Designing a minibinder against a thiamine pyrophosphate enzyme domain

The target is a protein from Hyphomicrobiales bacteria that contains a thiamine pyrophosphate-binding domain. The site is largely helical, with nonpolar side chains lying among arginines, histidines and serines.

Target sequence: MINRREALQFLSRRVTDQIVVATYSSATDWLDIIDRPLNYFSSGAMGLASSHGLGLALARPERRVIVLDGDGSLLMNLGTLVTIAQVAPRNLTHLVFQNGTYEANGGHPIPNQGVDFEAHARAAGMRDTFTVSTLKDFEARSETILAADHLVFGCIKIEQGPLGPRSYKEMYRHERRMALREALAH

Starting binder, 69 residues: SDEERQREVFKSVLRAIENGKFTSKAFAQAFDTLDEEDFDALEEAARAKFPDVFDTGRLAKLFADYFSN

Modelled complex:
Amino acid sequence: MINRREALQFLSRRVTDQIVVATYSSATDWLDIIDRPLNYFSSGAMGLASSHGLGLALARPERRVIVLDGDGSLLMNLGTLVTIAQVAPRNLTHLVFQNGTYEANGGHPIPNQGVDFEAHARAAGMRDTFTVSTLKDFEARSETILAADHLVFGCIKIEQGPLGPRSYKEMYRHERRMALREALAH
Amino acid sequence: SDEERQREVFKSVLRAIENGKFTSKAFAQAFDTLDEEDFDALEEAARAKFPDVFDTGRLAKLFADYFSN
């Protein structure tokens, strides 16, 4: 199983002009590691992070969009996989971090440890999919995650970690969305 | 004040949603002005009125319109 912060630290050292969409604990971890204008923190109703990522990918086809999704979040809106597969944006990487704990409801246990998210993505029509459970294998996928020229879906098997401090208000201020829009204009 | 502006935008967009006018313009106004709690309340109201507003295609289009230029 992968330590999520270690995987995100690895990515943070390699991102350049990619847009990163993150939700819940992935958002907290990502912001704590790297605060940059090309971040979008998805909030509101669960299961919307990949829809937000799709919209950004369509708006900015010249940039790669990387979605750091939660397993409970994706499970709430599996239908997004069908829509994304139909659109097939060349500049979207959709990662789901799977630990089997539902973070959106305060960490209440839900039965999602047995869900094969990669199989769902393939059944929806996605062609480049992977599942990794070691940091070494995750790192071996970094070029695909960051720089592929096609739609990519990855399931990242992570260990359950402690819930760190959360800063919901700072992540979701409207000024961040305006800063992202401004950064994209340059 | 900024709080007064946020309240006025919230009320204006909520009224637009209730009158069936959740457009790209209304979305952009809310997106430019509102923080999480107020935006979440508008999303809930929009979902109650327009169940397809959280459809991946519709939401992606609203995002694409906002971030295209």

Each structure and effect described here comes from computer prediction rather than measurement. Every design is built on, and compared with, the baseline, meaning the best design so far. Substitutions are always in the binder.

1. With aspartate in place of Ala64 and isoleucine in place of Phe67, the design is predicted to bind less strongly than the baseline. Phe67 lies against target Leu56, Leu180, Arg181 and Leu184. The shorter isoleucine reaches Ala59 but loses Leu180 and Arg181, while Asp64 brings a charge against target Leu58 and Ala59. Either could weaken this mostly nonpolar patch.

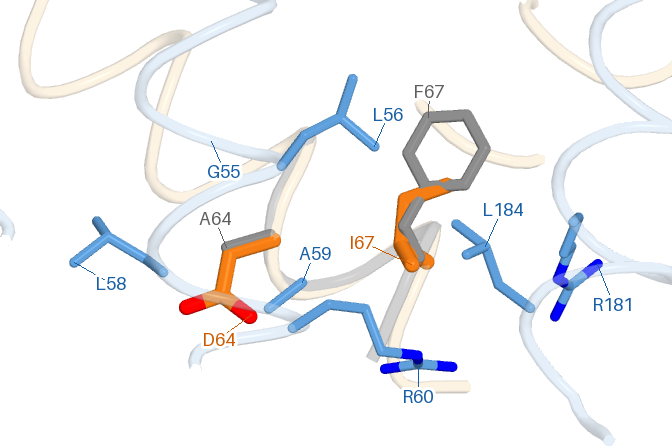
Isoleucine in place of Phe67 and aspartate in place of Ala64 near target Leu56, Leu58, Ala59 and Leu184, with old side chains gray, new ones orange and target residues blue. In every panel, a dashed line is a polar contact in that particular model; the description keeps to bonds found in a majority of the models.

2. Given proline in place of Phe31, methionine in place of Phe54 and phenylalanine in place of Leu59, the complex is expected to be far less stable. No reliable binding arrangement emerges, so new contacts are unknown. Phe31 normally rests on target Tyr40 and Arg177; proline removes that ring and may distort the binder's second helix.

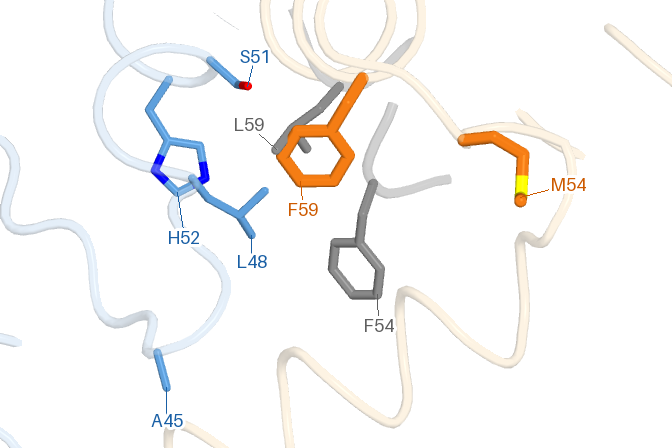
Phenylalanine in place of Leu59 and methionine in place of Phe54, with target Leu48, Ser51 and His52.

3. The binder with aspartate in place of Ala30, methionine in place of Leu59 and leucine in place of Phe67 falls far below the baseline in predicted binding. Its placement is uncertain too. This second loss without Phe67 hints that an aliphatic side chain cannot replace the ring, though the other substitutions may contribute.

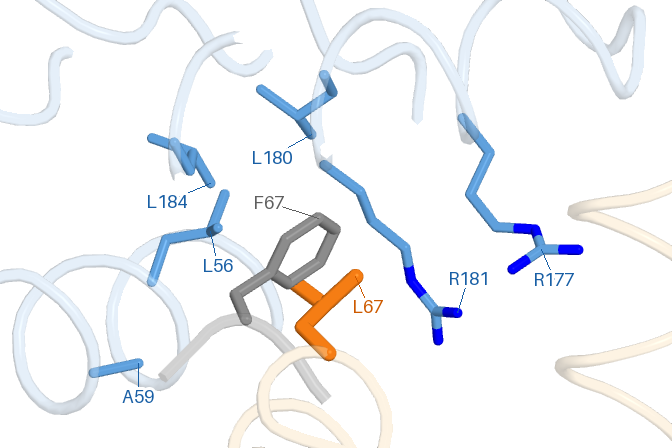
Leucine in place of Phe67, with target Leu56, Leu180, Arg181 and Leu184.

4. With lysine in place of Thr33, tyrosine in place of Thr56, phenylalanine in place of Leu59 and tryptophan in place of Asn69, computed binding is weaker. Thr56 hydrogen-bonds to target Ser51 and Thr80; tyrosine gives up both bonds and rests on Asn77 and Gly79. Phe59 also loses target Ser51. This polar patch may have little room for rings.

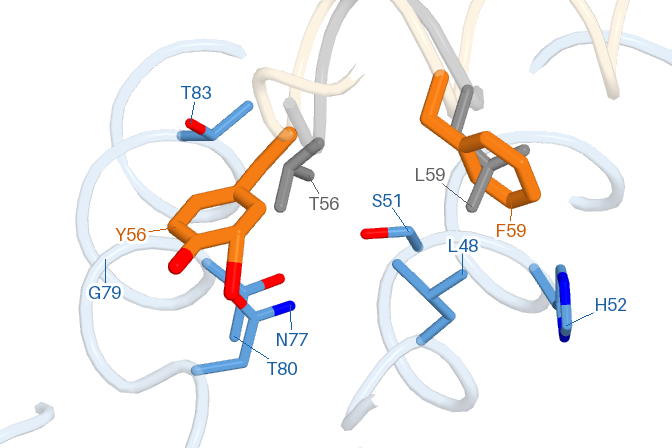
Tyrosine in place of Thr56 and phenylalanine in place of Leu59, near target Ser51, Asn77 and Thr80.

5. If the binder takes glutamine in place of Arg47, asparagine in place of Leu59 and serine in place of Ala64, the modelled complex becomes more stable. Asn59 keeps target Leu48 and Ser51 but leaves His52, and Ser64 settles against target Gly55, where the lack of a side chain allows close approach. Gln47 grazes target Met46, and binder Thr56 gains a hydrogen bond to target Asn77. The gain cannot be apportioned, and all three substitutions enter the baseline.

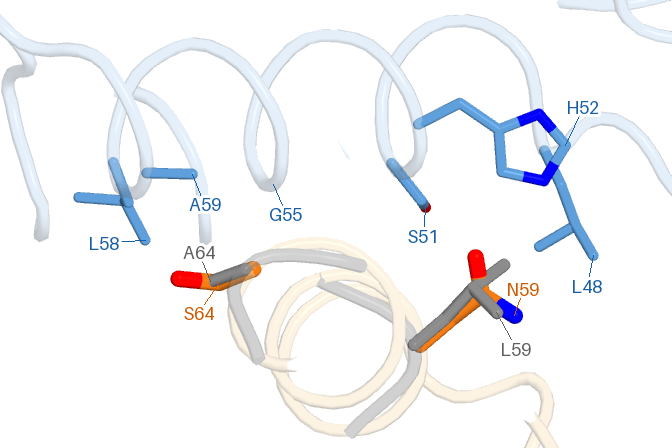
Asparagine in place of Leu59 and serine in place of Ala64, with target Leu48, Ser51, His52 and Gly55.

6. The binder with proline in place of Asp35, isoleucine in place of Asp40 and serine in place of Thr56 roughly matches the baseline in predicted binding. Pro35 forfeits hydrogen bonds to target His174 but removes a charge near target Glu175. Ile40 packs against target Ser43, while Ser56 keeps the bond to target Asn77 and loses the one to Thr80. Gains and losses may cancel, and the baseline stands.

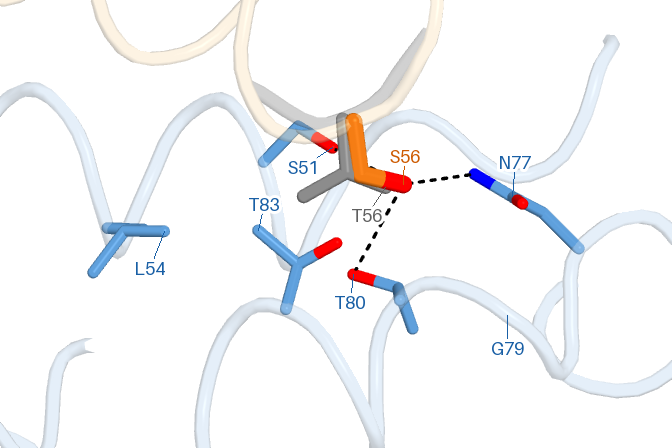
Serine in place of Thr56, with target Ser51, Asn77, Thr80 and Thr83.

7. With tryptophan in place of Asp32 and aspartate in place of Asn69, weaker binding is predicted. Trp32, in the second helix, spreads over target Arg177, Met178 and Arg181, and Asp69 forms a salt bridge with target Arg60. However, binder Tyr66 loses its hold on Arg181, so the tryptophan may be displacing a useful contact.

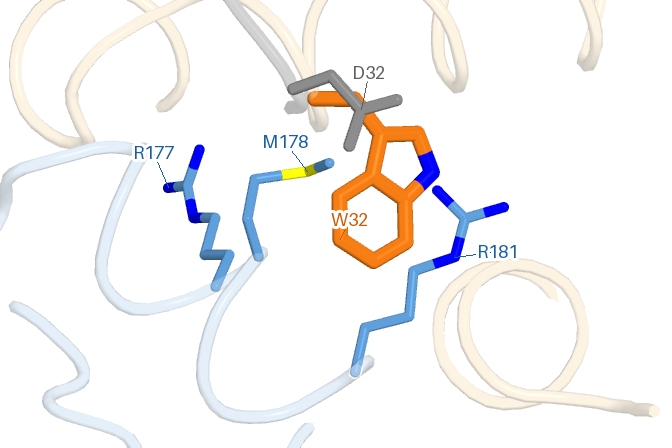
Tryptophan in place of Asp32, with target Arg177, Met178 and Arg181.

8. Given methionine in place of Asp32, isoleucine in place of Leu34 and glutamate in place of Asn69, the complex is expected to be much less stable. Met32 only brushes the target, and Ile34 preserves a backbone hydrogen bond to target Arg177. Glu69 pairs with target Arg181, while binder Tyr66 loses its backbone bond to that arginine. These modest changes do not explain so large a drop.

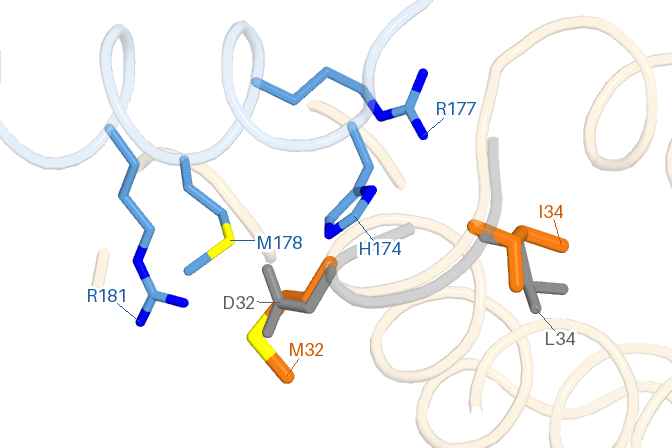
Methionine in place of Asp32 and isoleucine in place of Leu34, near target His174, Arg177 and Arg181.

9. The binder with serine in place of Phe31, tyrosine in place of Ser64 and glutamate in place of Tyr66 badly underperforms the baseline in the prediction. It shifts on the target: Ser31 meets Tyr168 and Tyr172 instead of Tyr40 and Arg177, and Tyr64 leaves Gly55 for Leu58 and Ala59. Hydrogen bonds from binder residues 33 to 35 disappear. Salt bridges from Glu66 to target Arg177 and Arg181 apparently cannot compensate.

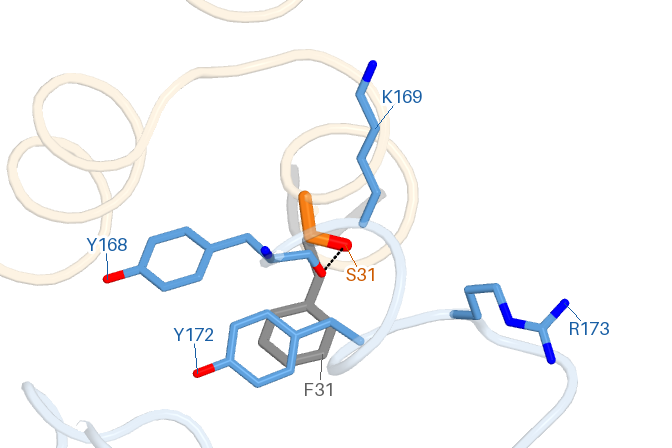
Serine in place of Phe31 near target Tyr168 and Tyr172, with the old binder laid onto the new pose.

10. With alanine in place of Gln6, leucine in place of Asn59 and glutamine in place of Phe67, predicted binding is far weaker. No dependable arrangement is found. Gln6 hardly meets the target and Leu59 worked in the starting binder, so the likeliest cause is a polar amide replacing the ring among the target's leucines.

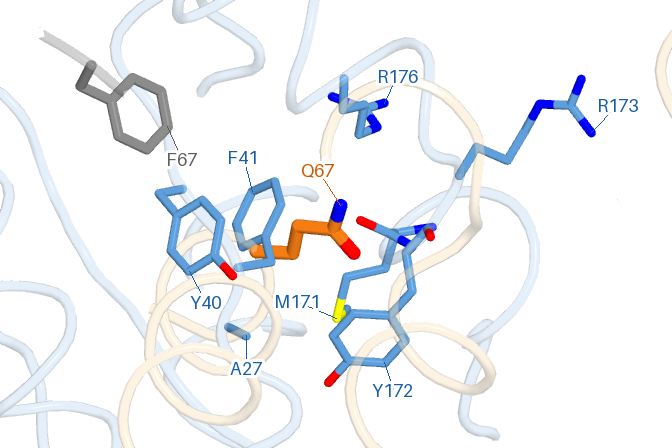
Glutamine in place of Phe67, with the variant laid onto the earlier design's pose and target Tyr40, Phe41 and Tyr172 among the residues drawn.

11. If the binder takes glutamate in place of Gln6 and lysine in place of Tyr66, the computed complex is far less stable. Its geometry is again unresolved. Tyr66 lies against target Arg181, where lysine would bring like charges together. Since the design with Glu66 also fared badly, losing the ring may matter beyond charge.

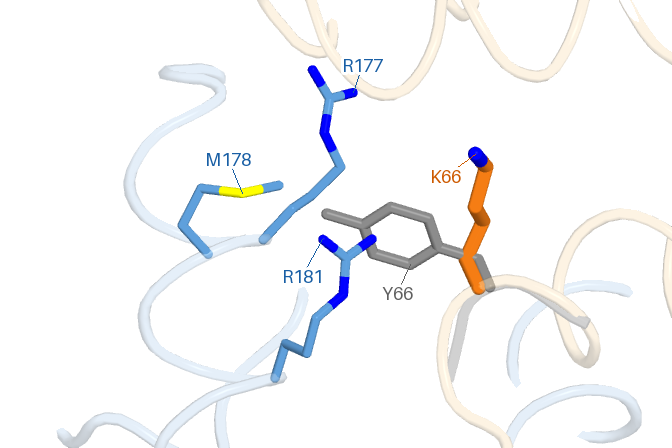
Lysine in place of Tyr66, with target Arg177, Met178 and Arg181.

12. The binder with glycine in place of Glu36 and serine in place of Thr56 is predicted to outbind the baseline. Glu36, in the third helix, packs against target Tyr172; glycine instead makes a backbone-to-backbone hydrogen bond with it, perhaps by approaching more closely. Ser56 hydrogen-bonds to target Thr83 rather than Asn77 and Thr80. Neither effect is isolated, and both substitutions carry forward.

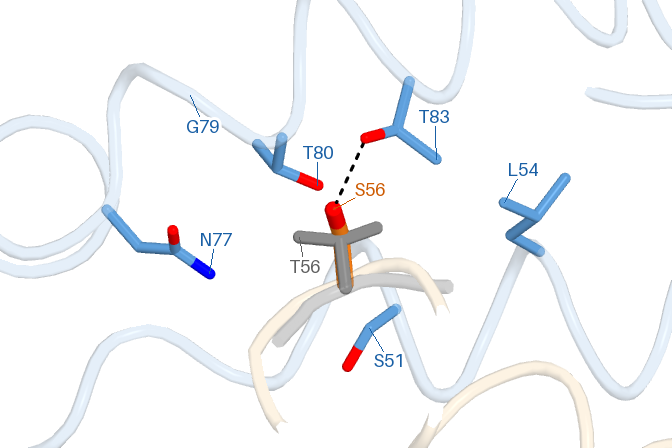
Serine in place of Thr56, with target Asn77, Thr80 and Thr83.

13. With glutamate in place of Thr33, proline in place of Asp35, isoleucine in place of Asp40 and aspartate in place of Asn69, modelled binding is stronger. Ile40 trades a hydrogen bond to target Ser43 for packing on Ser43 and Tyr172, whose ring suits a nonpolar neighbor. The other three make only light contact. Binder Asp52 gains a hydrogen bond to target Ser51, though Gly36 loses its backbone bond. All four join the baseline. Pro35 and Ile40 brought no net gain in design 6, so context seems to matter.

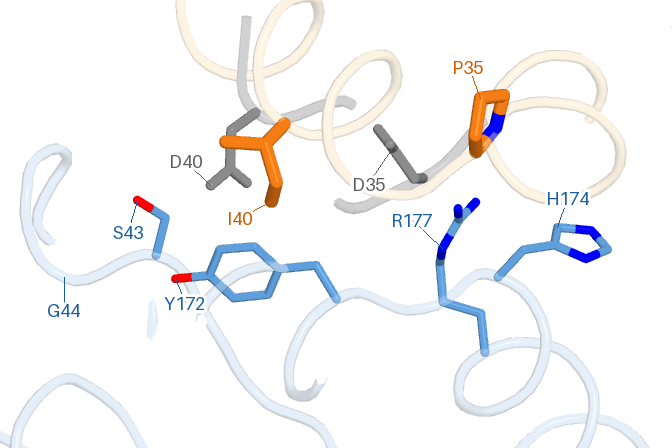
Isoleucine in place of Asp40 and proline in place of Asp35, with target Ser43, Tyr172, His174 and Arg177.

14. Given glutamine in place of Glu43, serine in place of Ala48 and lysine in place of Val53, the complex is expected to be less stable. Gln43 keeps the hydrogen bond to target His52, and neither Ser48 nor Lys53 holds a contact. The cost may be indirect: binder Phe31, Asp52 and Asn59 lose target Tyr40, Ser51 and Leu48, respectively.

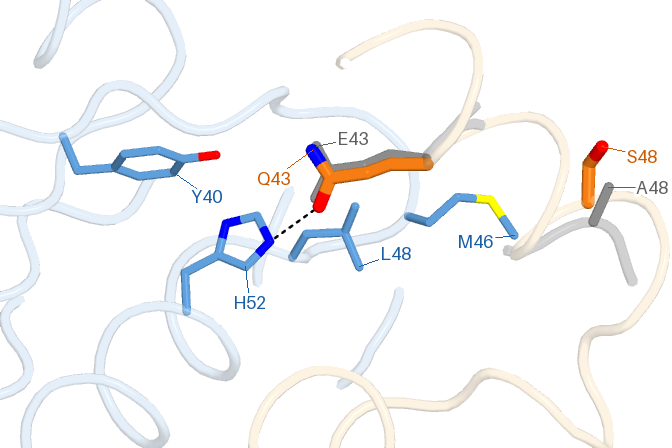
Glutamine in place of Glu43 and serine in place of Ala48, with target Tyr40, Met46, Leu48 and His52.

15. The binder with leucine in place of Phe22 and glutamine in place of Glu43 trails the baseline in predicted binding. Position 22 stays off the interface. Gln43 now loses the bond to target His52, and binder Asp52 again loses target Ser51. Both Gln43 designs decline, suggesting that a carboxylate suits this spot, although Leu22 could affect the fold.

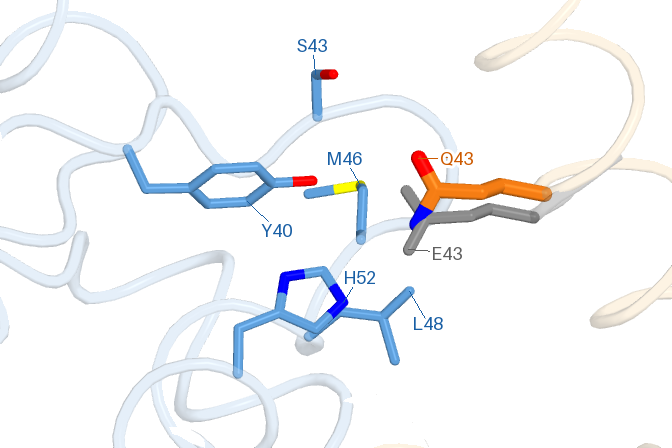
Glutamine in place of Glu43, with target Tyr40, Ser43, Leu48 and His52.

The best design is number 13, which also carries the substitutions of designs 5 and 12. It is predicted, with a confidently modelled interface, to bind far better than the starting binder.

Final sequence: SDEERQREVFKSVLRAIENGKFTSKAFAQAFDELPGEDFIALEEAAQAKFPDVFDSGRNAKLFSDYFSD

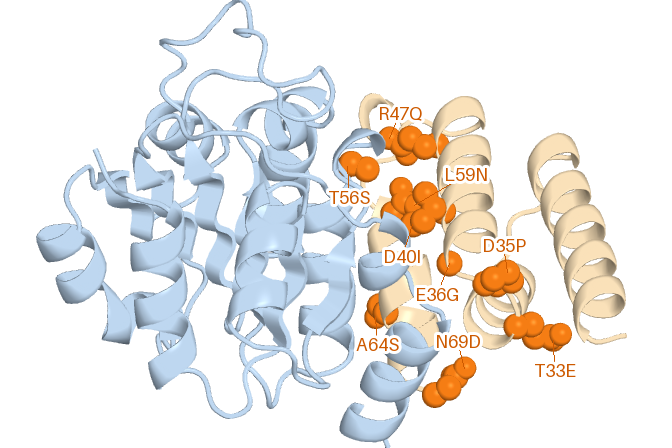
The whole final complex, with the target pale blue, the binder pale orange and side chains that differ from the start as orange spheres.

The predictions favor an interface carried by aromatic binder residues: Phe31 on target Tyr40 and Arg177, Phe63 on Tyr40, His52, Gly55 and Leu56, Tyr66 on Arg181, and Phe67 among Leu56, Leu180 and Leu184. Around them, they favor small side chains at binder positions 36, 56 and 64, isoleucine at 40, and glutamine at 47 and asparagine at 59 against target Leu48. Binder Glu43 and Asp52 supply hydrogen bonds to target His52 and Ser51.

Although no substitution was tested alone, the predictions argue against replacing the rings at binder positions 31, 66 and 67, putting bulky residues at 32, 56 or 64 or a ring at 59, and sacrificing established packing for salt bridges to the target's arginines.